Bacterioferritin from Profftella poses a problem of mixed chemistry at this site. Hydrophobic side chains on its helices lie among lysines and polar loops, so a binder must cover nonpolar surface while accommodating the charges around it.

Target sequence: MKDNSSIIQVLNFQLINELSAANQYFLHSKICKNWGFIKISKKEYKESIEEMKHADQLIDRILMLNGEPNMRILHQFKVSKNIIEILKNDLKLEKISQITIKKGILSINKFNDYISQNILINILCDTEKHIYWLEMQLKLIKKIGLSHYIQL

Starting binder, a 91-residue minibinder: MTKKEILKKVQTELYTAESLVISLLQRDNLTEEQEERLLQLLEDFLDDIDDFVEALEKNDDDDDLDDFSKKLDEIIKKYRKKFEDFKKEIQ

Backbone model:
């Protein structure tokens, strides 16, 4: 009987992160919309959906390995109060996820679970694209100021 | 402790450490260098845990599980101290 307990733990650990991020970005989308910042709202919404797609893949794999997906645990976040705080808090969460995903890939590789590894690699690709975008937004705000940024 | 119980404790401690790191980063009073140090501390903890889990998974002898439980407790204590020292540094 093959014991997948360590693989399932890695996948569930990342699942908590993906669901937590989905929840945060969804809330940020609604807050931005309520403030009238439609472009940022749409971006946050799209990122929330992407995190749910990541969760979808992780859940399917956990079930395939006869594990129990952990849907009951989320990280707690403070509510962001402005656009700069939204972007900074998103970036902080993505940087943590980048670390945990990279460690998960290394851990799963030790068990030759290439399918789980591929799922995490694809999530890492999306995570690094999101980090790049967030860093560019914060850099742009520094260069042109918040007032000009929110008009774009 | 059984192997299953040891692995559940690992899961709990990993969640706790990540939750703490999130909380500290969201205080928004850290320098860029302090943020890097905090993220590196999390990474070091994950590395030590990964090495521990690898050793535990290669172990076929249930008689050694008390030694593994003690080793896990030493890792947990080491990083709890490091996180507490970091918290004191940042006020």
């Amino acid at each position: 009987m093959k014991d997948n307990s360590s693989i399932i733990q890695v996948l569930n650990f990342q699942l908590i992160n993906e669901l937590s991020a989905a929840n945060q970005y969804f809330l940020h989308s609604k807050i931005c919309k309520n403030w009238g910042f439609i472009k940022i709202s749409k971006k946050e919404y799209k990122e929330s959906i992407e995190e749910m797609k990541h969760a979808d893949q992780l859940i399917d794999r956990i079930l395939m390995l006869n594990g129990e997906p952990n849907m009951r645990i989320l990280h707690q976040f403070k509510v962001s109060k402005n656009i700069i705080e939204i972007l900074k808090n998103d970036l902080k969460l993505e940087k943590i996820s980048q670390i945990t995903i990279k460690k998960g890939i290394l851990s799963i590789n030790k068990f030759n679970d290439y399918i789980s590894q591929n799922i995490l690699i694809n999530i890492l690709c999306d995570t690094e694209k999101h980090i790049y975008w967030l860093e560019m937004q914060l850099k742009l705000i520094k260069k042109i100021g918040l007032s000009h940024y929110i008009q774009l | 402790m059984t192997k299953k119980e040891i692995l559940k404790k690992v899961q709990t401690e990993l969640y706790t450490a990540e939750s703490l790191v999130i909380s500290l980063l969201q205080r928004d009073n850290l320098t860029e260098e302090q943020e890097e140090r905090l993220l590196q501390l999390l990474e070091d903890f994950l590395d030590d845990i990964d090495d521990f889990v690898e050793a535990l998974e290669k172990n076929d002898d249930d008689d050694d599980l008390d030694d593994f439980s003690k080793k896990l407790d030493e890792i947990i204590k080491k990083y709890r101290k490091k996180f507490e020292d970091f918290k004191k540094e940042i006020q």

All structures and outcomes here were computed, by predicting each complex and assessing its interface, and none was measured. Swaps always name binder residues, and their contact partners belong to the target.

The first step combined Q26R, D50L and E57D. On the binder's first helix, Q26 had touched target F77 and K78. On its second, D50 had paired with K110 and E57 had hydrogen-bonded to S6. The modelled interface held level, and the start remained the running best. R26 reached Q24 and N89, D57 still bonded to S6, and L50 traded the salt bridge for contact with K103, so gains and losses may have cancelled.

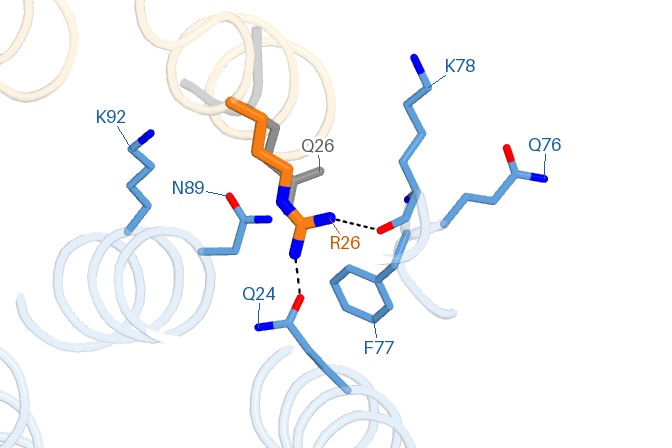
Q26R near target Q24, F77, K78 and N89, with the old side chain gray, the new one orange and target residues blue. In every panel, a dashed line is a polar contact in that particular model; a bond that most other predictions lack is treated as absent in the text.

Next came E18A, L42Y and E57A. Binder E18 had touched target F13, H75 and I96 and bonded to N17, L42 had grazed I96, and E57 had bonded to S6. This design underperformed in silico. Y42 gained a hydrogen bond to T100, but the alanines gave up those to N17 and S6, perhaps a greater loss.

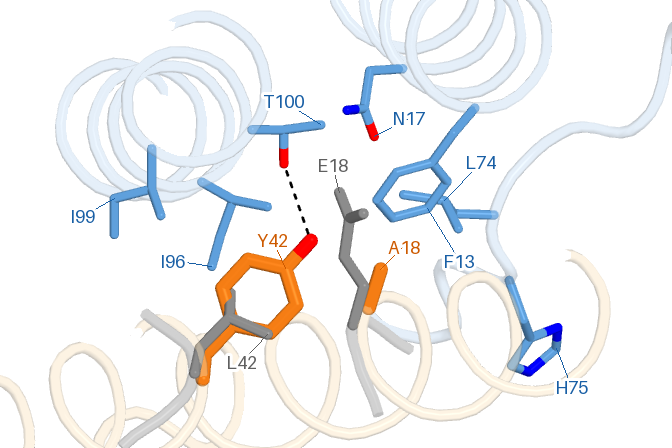
E18A and L42Y with target F13, N17, I96 and T100.

The third step made L7Q, Q26Y and D50F, where L7 had made a backbone hydrogen bond to target Q9, Q26 had lain against F77 and K78, and D50 had met S107 and K110. The modelled interface improved, making this the running best. Q7 added a bond to S5, Y26 spread over F77, N89 and K92, and F50 covered V10, K103 and S107. The rings probably buried more surface, though no swap was tested alone.

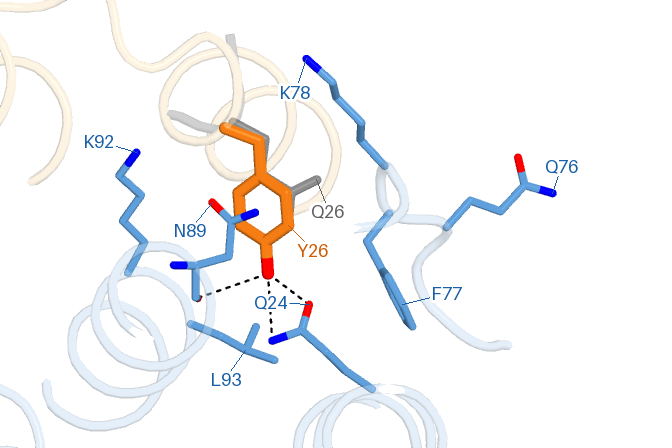
Q26Y with target Q24, F77, N89 and K92.

L39M, F50Y and K58R followed. Binder L39 had rested on target I99, F50 had covered V10, K103 and S107, and K58 had skimmed F111. The computed result was much the same, and the swaps were dropped. M39 also reached K95 and I96, while Y50 kept the same partners, suggesting that either ring fits.

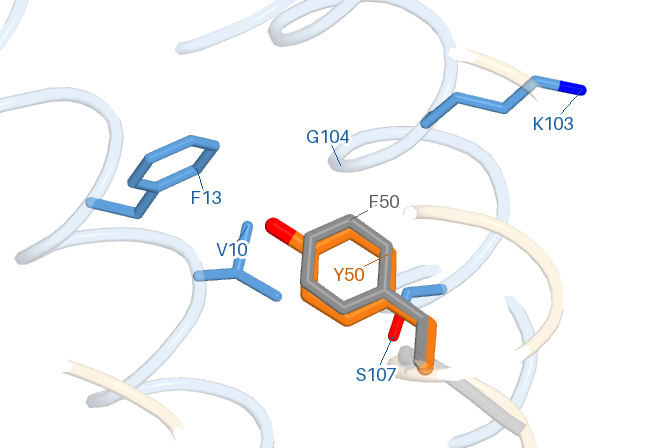
F50Y with target V10, K103 and S107.

Step five tried D28R, L46M and K58R. The binder's loop residue D28 had formed salt bridges with target K88 and K92, L46 had touched F13, T100 and K103, and K58 lay near F111. The modelled interface deteriorated sharply. M46 kept leucine's partners, but neither arginine found a lasting one. Since K58R had just been tolerated, the likeliest cause was replacing an acid with a positive charge beside lysines.

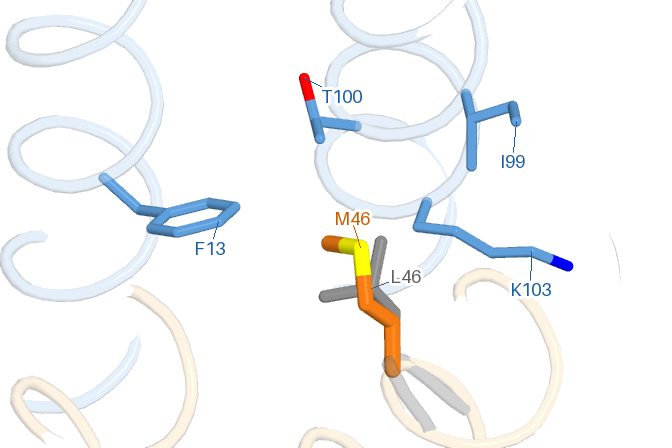
L46M with target F13, T100 and K103.

E18A, Y26Q and E54A then replaced the binder glutamate bonded to target N17 and H75, the ring over F77, N89 and K92, and the glutamate paired with K110. In silico the design matched the running best without displacing it. A18 touched F13 and L74, Q26 made only glancing contacts, and A54 retained F111. The contacts do not explain why these losses cost so little.

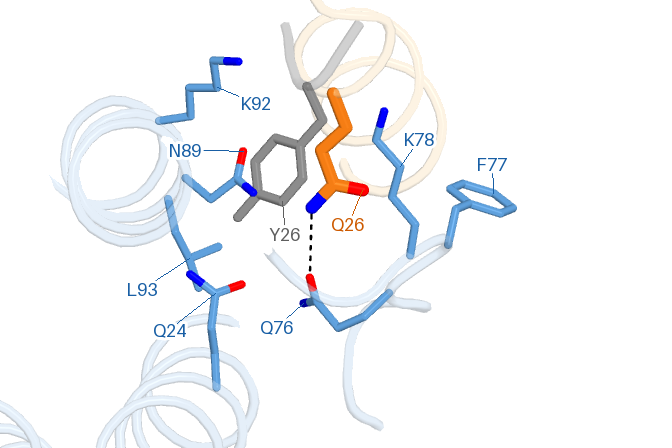
Y26Q with target Q24, F77, N89 and K92.

Step seven joined E18A with V53A and E54G. Binder E18 had bonded to target N17 and H75, V53 had leaned on S6, and E54 had engaged K110 and F111. The variant underperformed computationally. A53 made a backbone bond to S6, and G54 hardly reached the target. Trimming two neighbours together may have left this end of the helix too bare.

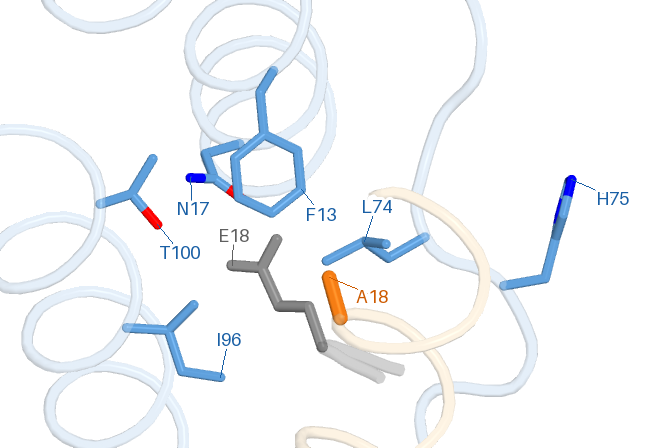
E18A with target F13, N17, L74 and H75.

In E18L, V21A and Y26Q, the outgoing residues had contacted target N17 and H75, I96, and the patch around F77, respectively. Here the modelled interface deteriorated. L18 met F13, I16, N17 and L74, but A21 scarcely reached I96. With Y26Q tolerated earlier, thinner cover over I96 was a plausible cause, although L18 could not be excluded.

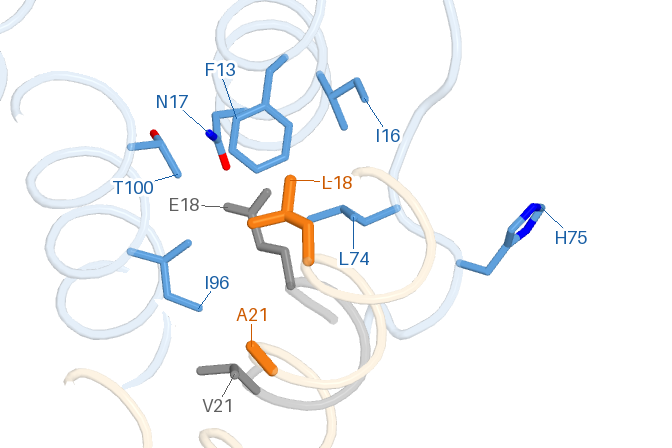
E18L and V21A with target F13, N17, L74 and I96.

The ninth step made V10I, I22V and F50M. Binder V10 had brushed target Q9, I22 had touched H75 and I96, and F50 had covered V10, K103 and S107. The result fell below the running best in silico. I10 found no regular partner and V22 kept the old ones, while M50 shifted to K103 and L106. A flexible chain may fill that patch less well than a ring.

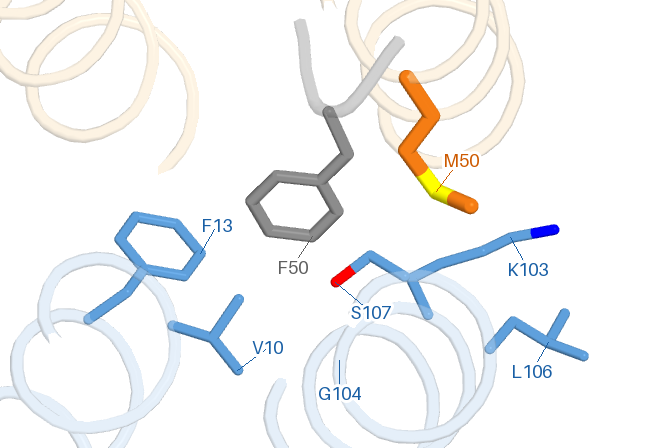
F50M with target V10, K103, L106 and S107.

Q7L, F50Y and V53S altered the binder glutamine bonded to target S5 and Q9, the ring beside K103, and the valine against S6. The modelled interface was essentially unchanged, so none was kept. Y50 again preserved the ring's contacts, and new hydrogen bonds from S53 to S6 and Q9 may have offset those lost at position 7.

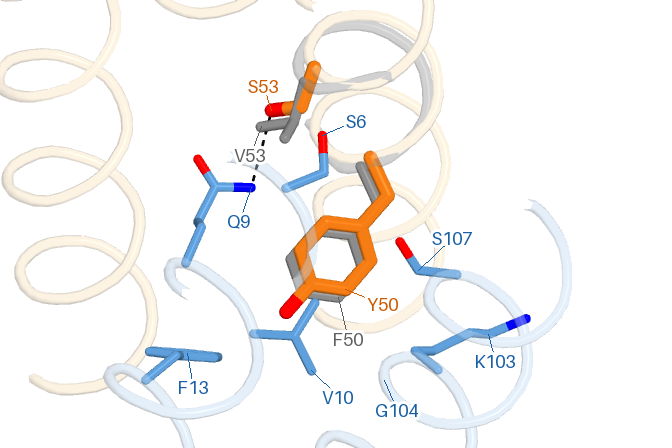
F50Y and V53S with target S6, Q9, V10 and K103.

Step eleven brought Q7L, D28P and E57F. Binder Q7 had bonded to target S5 and Q9, D28 had paired with K88 and K92, and E57 had bonded to the S6 backbone. This combination underperformed in silico. L7 touched S5, P28 only grazed K78, and F57 lay against D3, S5, S6 and F111 without hydrogen bonding. The missing salt bridges and S6 bond were both plausible causes.

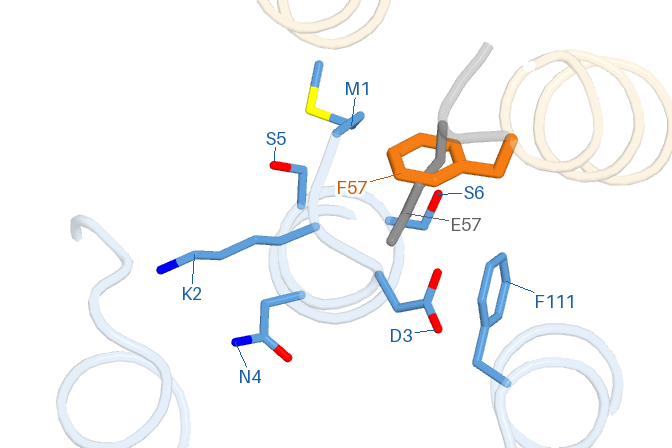
E57F with target D3, S5, S6 and F111.

E18G, V21L and E54G came next. Binder E18 had bonded to target N17 and H75, V21 had touched I96, and E54 had paired with K110. The design outperformed the running best in silico and replaced it. L21 lay against I96, G18 made little contact, and G54 formed a backbone bond to S6. Leucine may have covered I96 more fully, or the glycines may have let the helices settle differently.

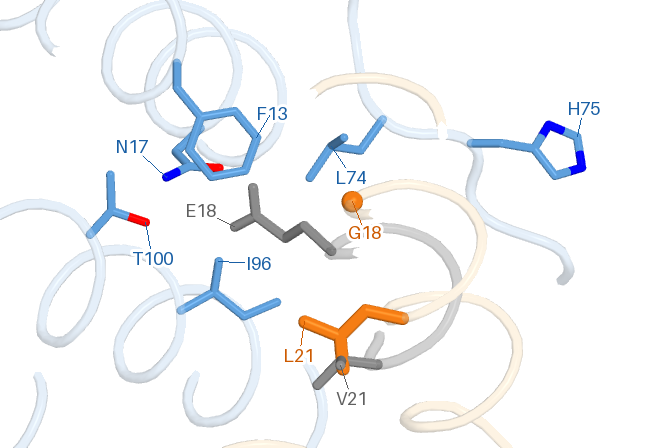
E18G and V21L with target F13, N17, L74 and I96.

Step thirteen tried D28F, L39T and L42V. Binder D28 now paired with target K78, L39 touched K95 and I99, and L42 touched I96 and I99. A steep deterioration of the modelled interface followed. F28 and V42 had no persistent partners, and T39 kept only I99. Losing both a salt bridge and hydrophobic reach probably accounted for it.

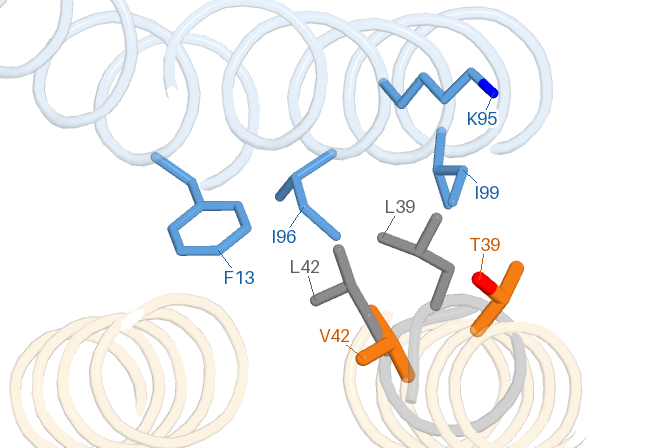
L39T and L42V with target K95, I96 and I99.

Y15R, L46I and E57Q were then combined. Binder Y15 had lain along target R72 and L74, L46 had met F13, T100 and K103, and E57 had bonded to N4 and S6 close to acidic D3. The design underperformed in silico. I46 kept its partners and Q57 bonded to the D3 and S6 backbone. R15 lost L74 and put a positive charge beside R72, the most evident liability.

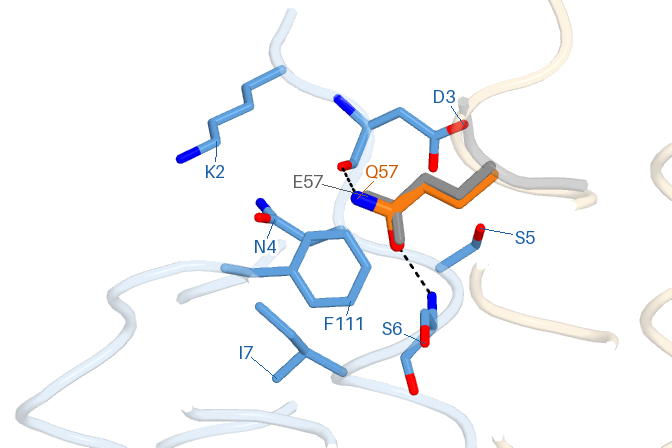
E57Q with target D3, N4, S6 and F111.

Step fifteen grouped S19N, I22L and E57Q. Binder S19 had skimmed target L74 and H75, I22 had touched L74 and I96, and E57 sat near D3. The modelled interface improved, giving a new running best. N19 bonded to the H75 backbone, L22 met L74, F77 and L93, and Q57 kept bonding to S6 without repelling D3. All could have helped, and E57Q now seemed an unlikely cause of the preceding decline.

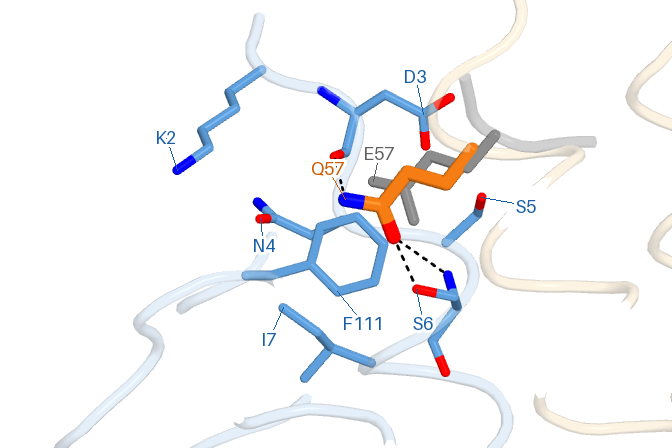
E57Q with target D3, N4, S6 and F111.

T12D, S23Y and K58M changed a binder threonine with no regular partner, a serine against target F77 and a lysine against F111. The computed outcome hardly moved, and the running best stood. Y23 and M58 kept the same partners. D12 gained a salt bridge to R72, perhaps offset by the one lost between binder D51 and target K110.

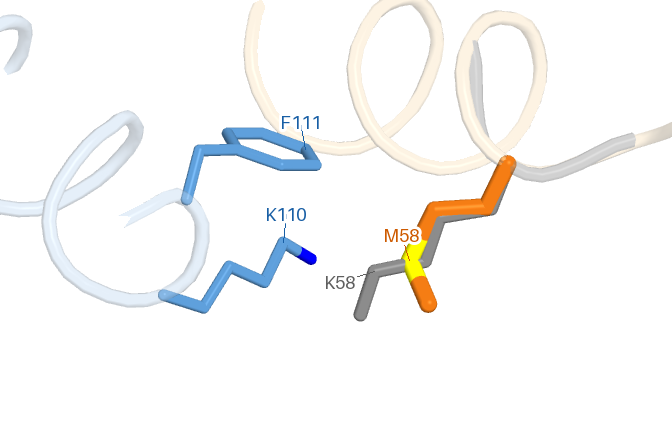
K58M with target K110 and F111.

The overall best came from step fifteen, carrying L7Q, E18G, S19N, V21L, I22L, Q26Y, D50F, E54G and E57Q. It far outperformed the start in silico, with a confidently predicted interface.

Final binder: MTKKEIQKKVQTELYTAGNLLLSLLYRDNLTEEQEERLLQLLEDFLDDIFDFVGALQKNDDDDDLDDFSKKLDEIIKKYRKKFEDFKKEIQ

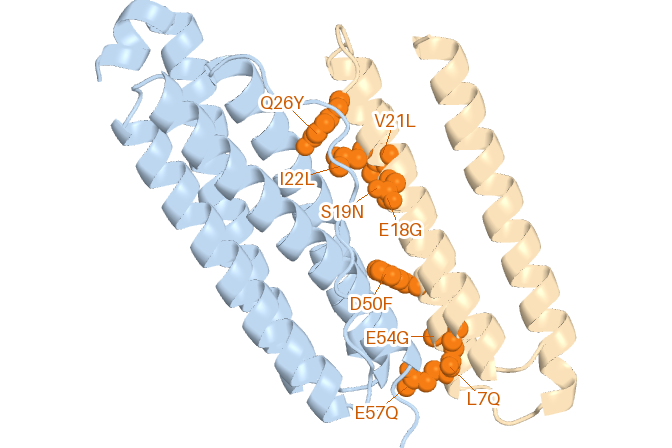
The final complex, with the target pale blue, the binder pale orange and side chains that differ from the start as orange spheres.

For this target, the predictions favor hydrophobic cover across the middle of the site: leucines at binder positions 21, 22, 39, 42 and 46 over target F13, L74, F77, L93, I96 and I99, and an aromatic ring at 50 against V10 and K103. At the rim they favor Y15 and N19 along the target's R72 to H75 loop, a neutral hydrogen-bonding side chain at 57 near D3 and S6, and an acid at 28 facing the lysines. Binder Q7 and Y26 were retained but appeared replaceable, and positions 18 and 54 did not need their glutamates.

The predictions argue against removing the acid at 28, placing a positive charge at 15, or shortening the side chains over target I96 and I99. Because swaps always came in groups, each of these preferences remains an inference.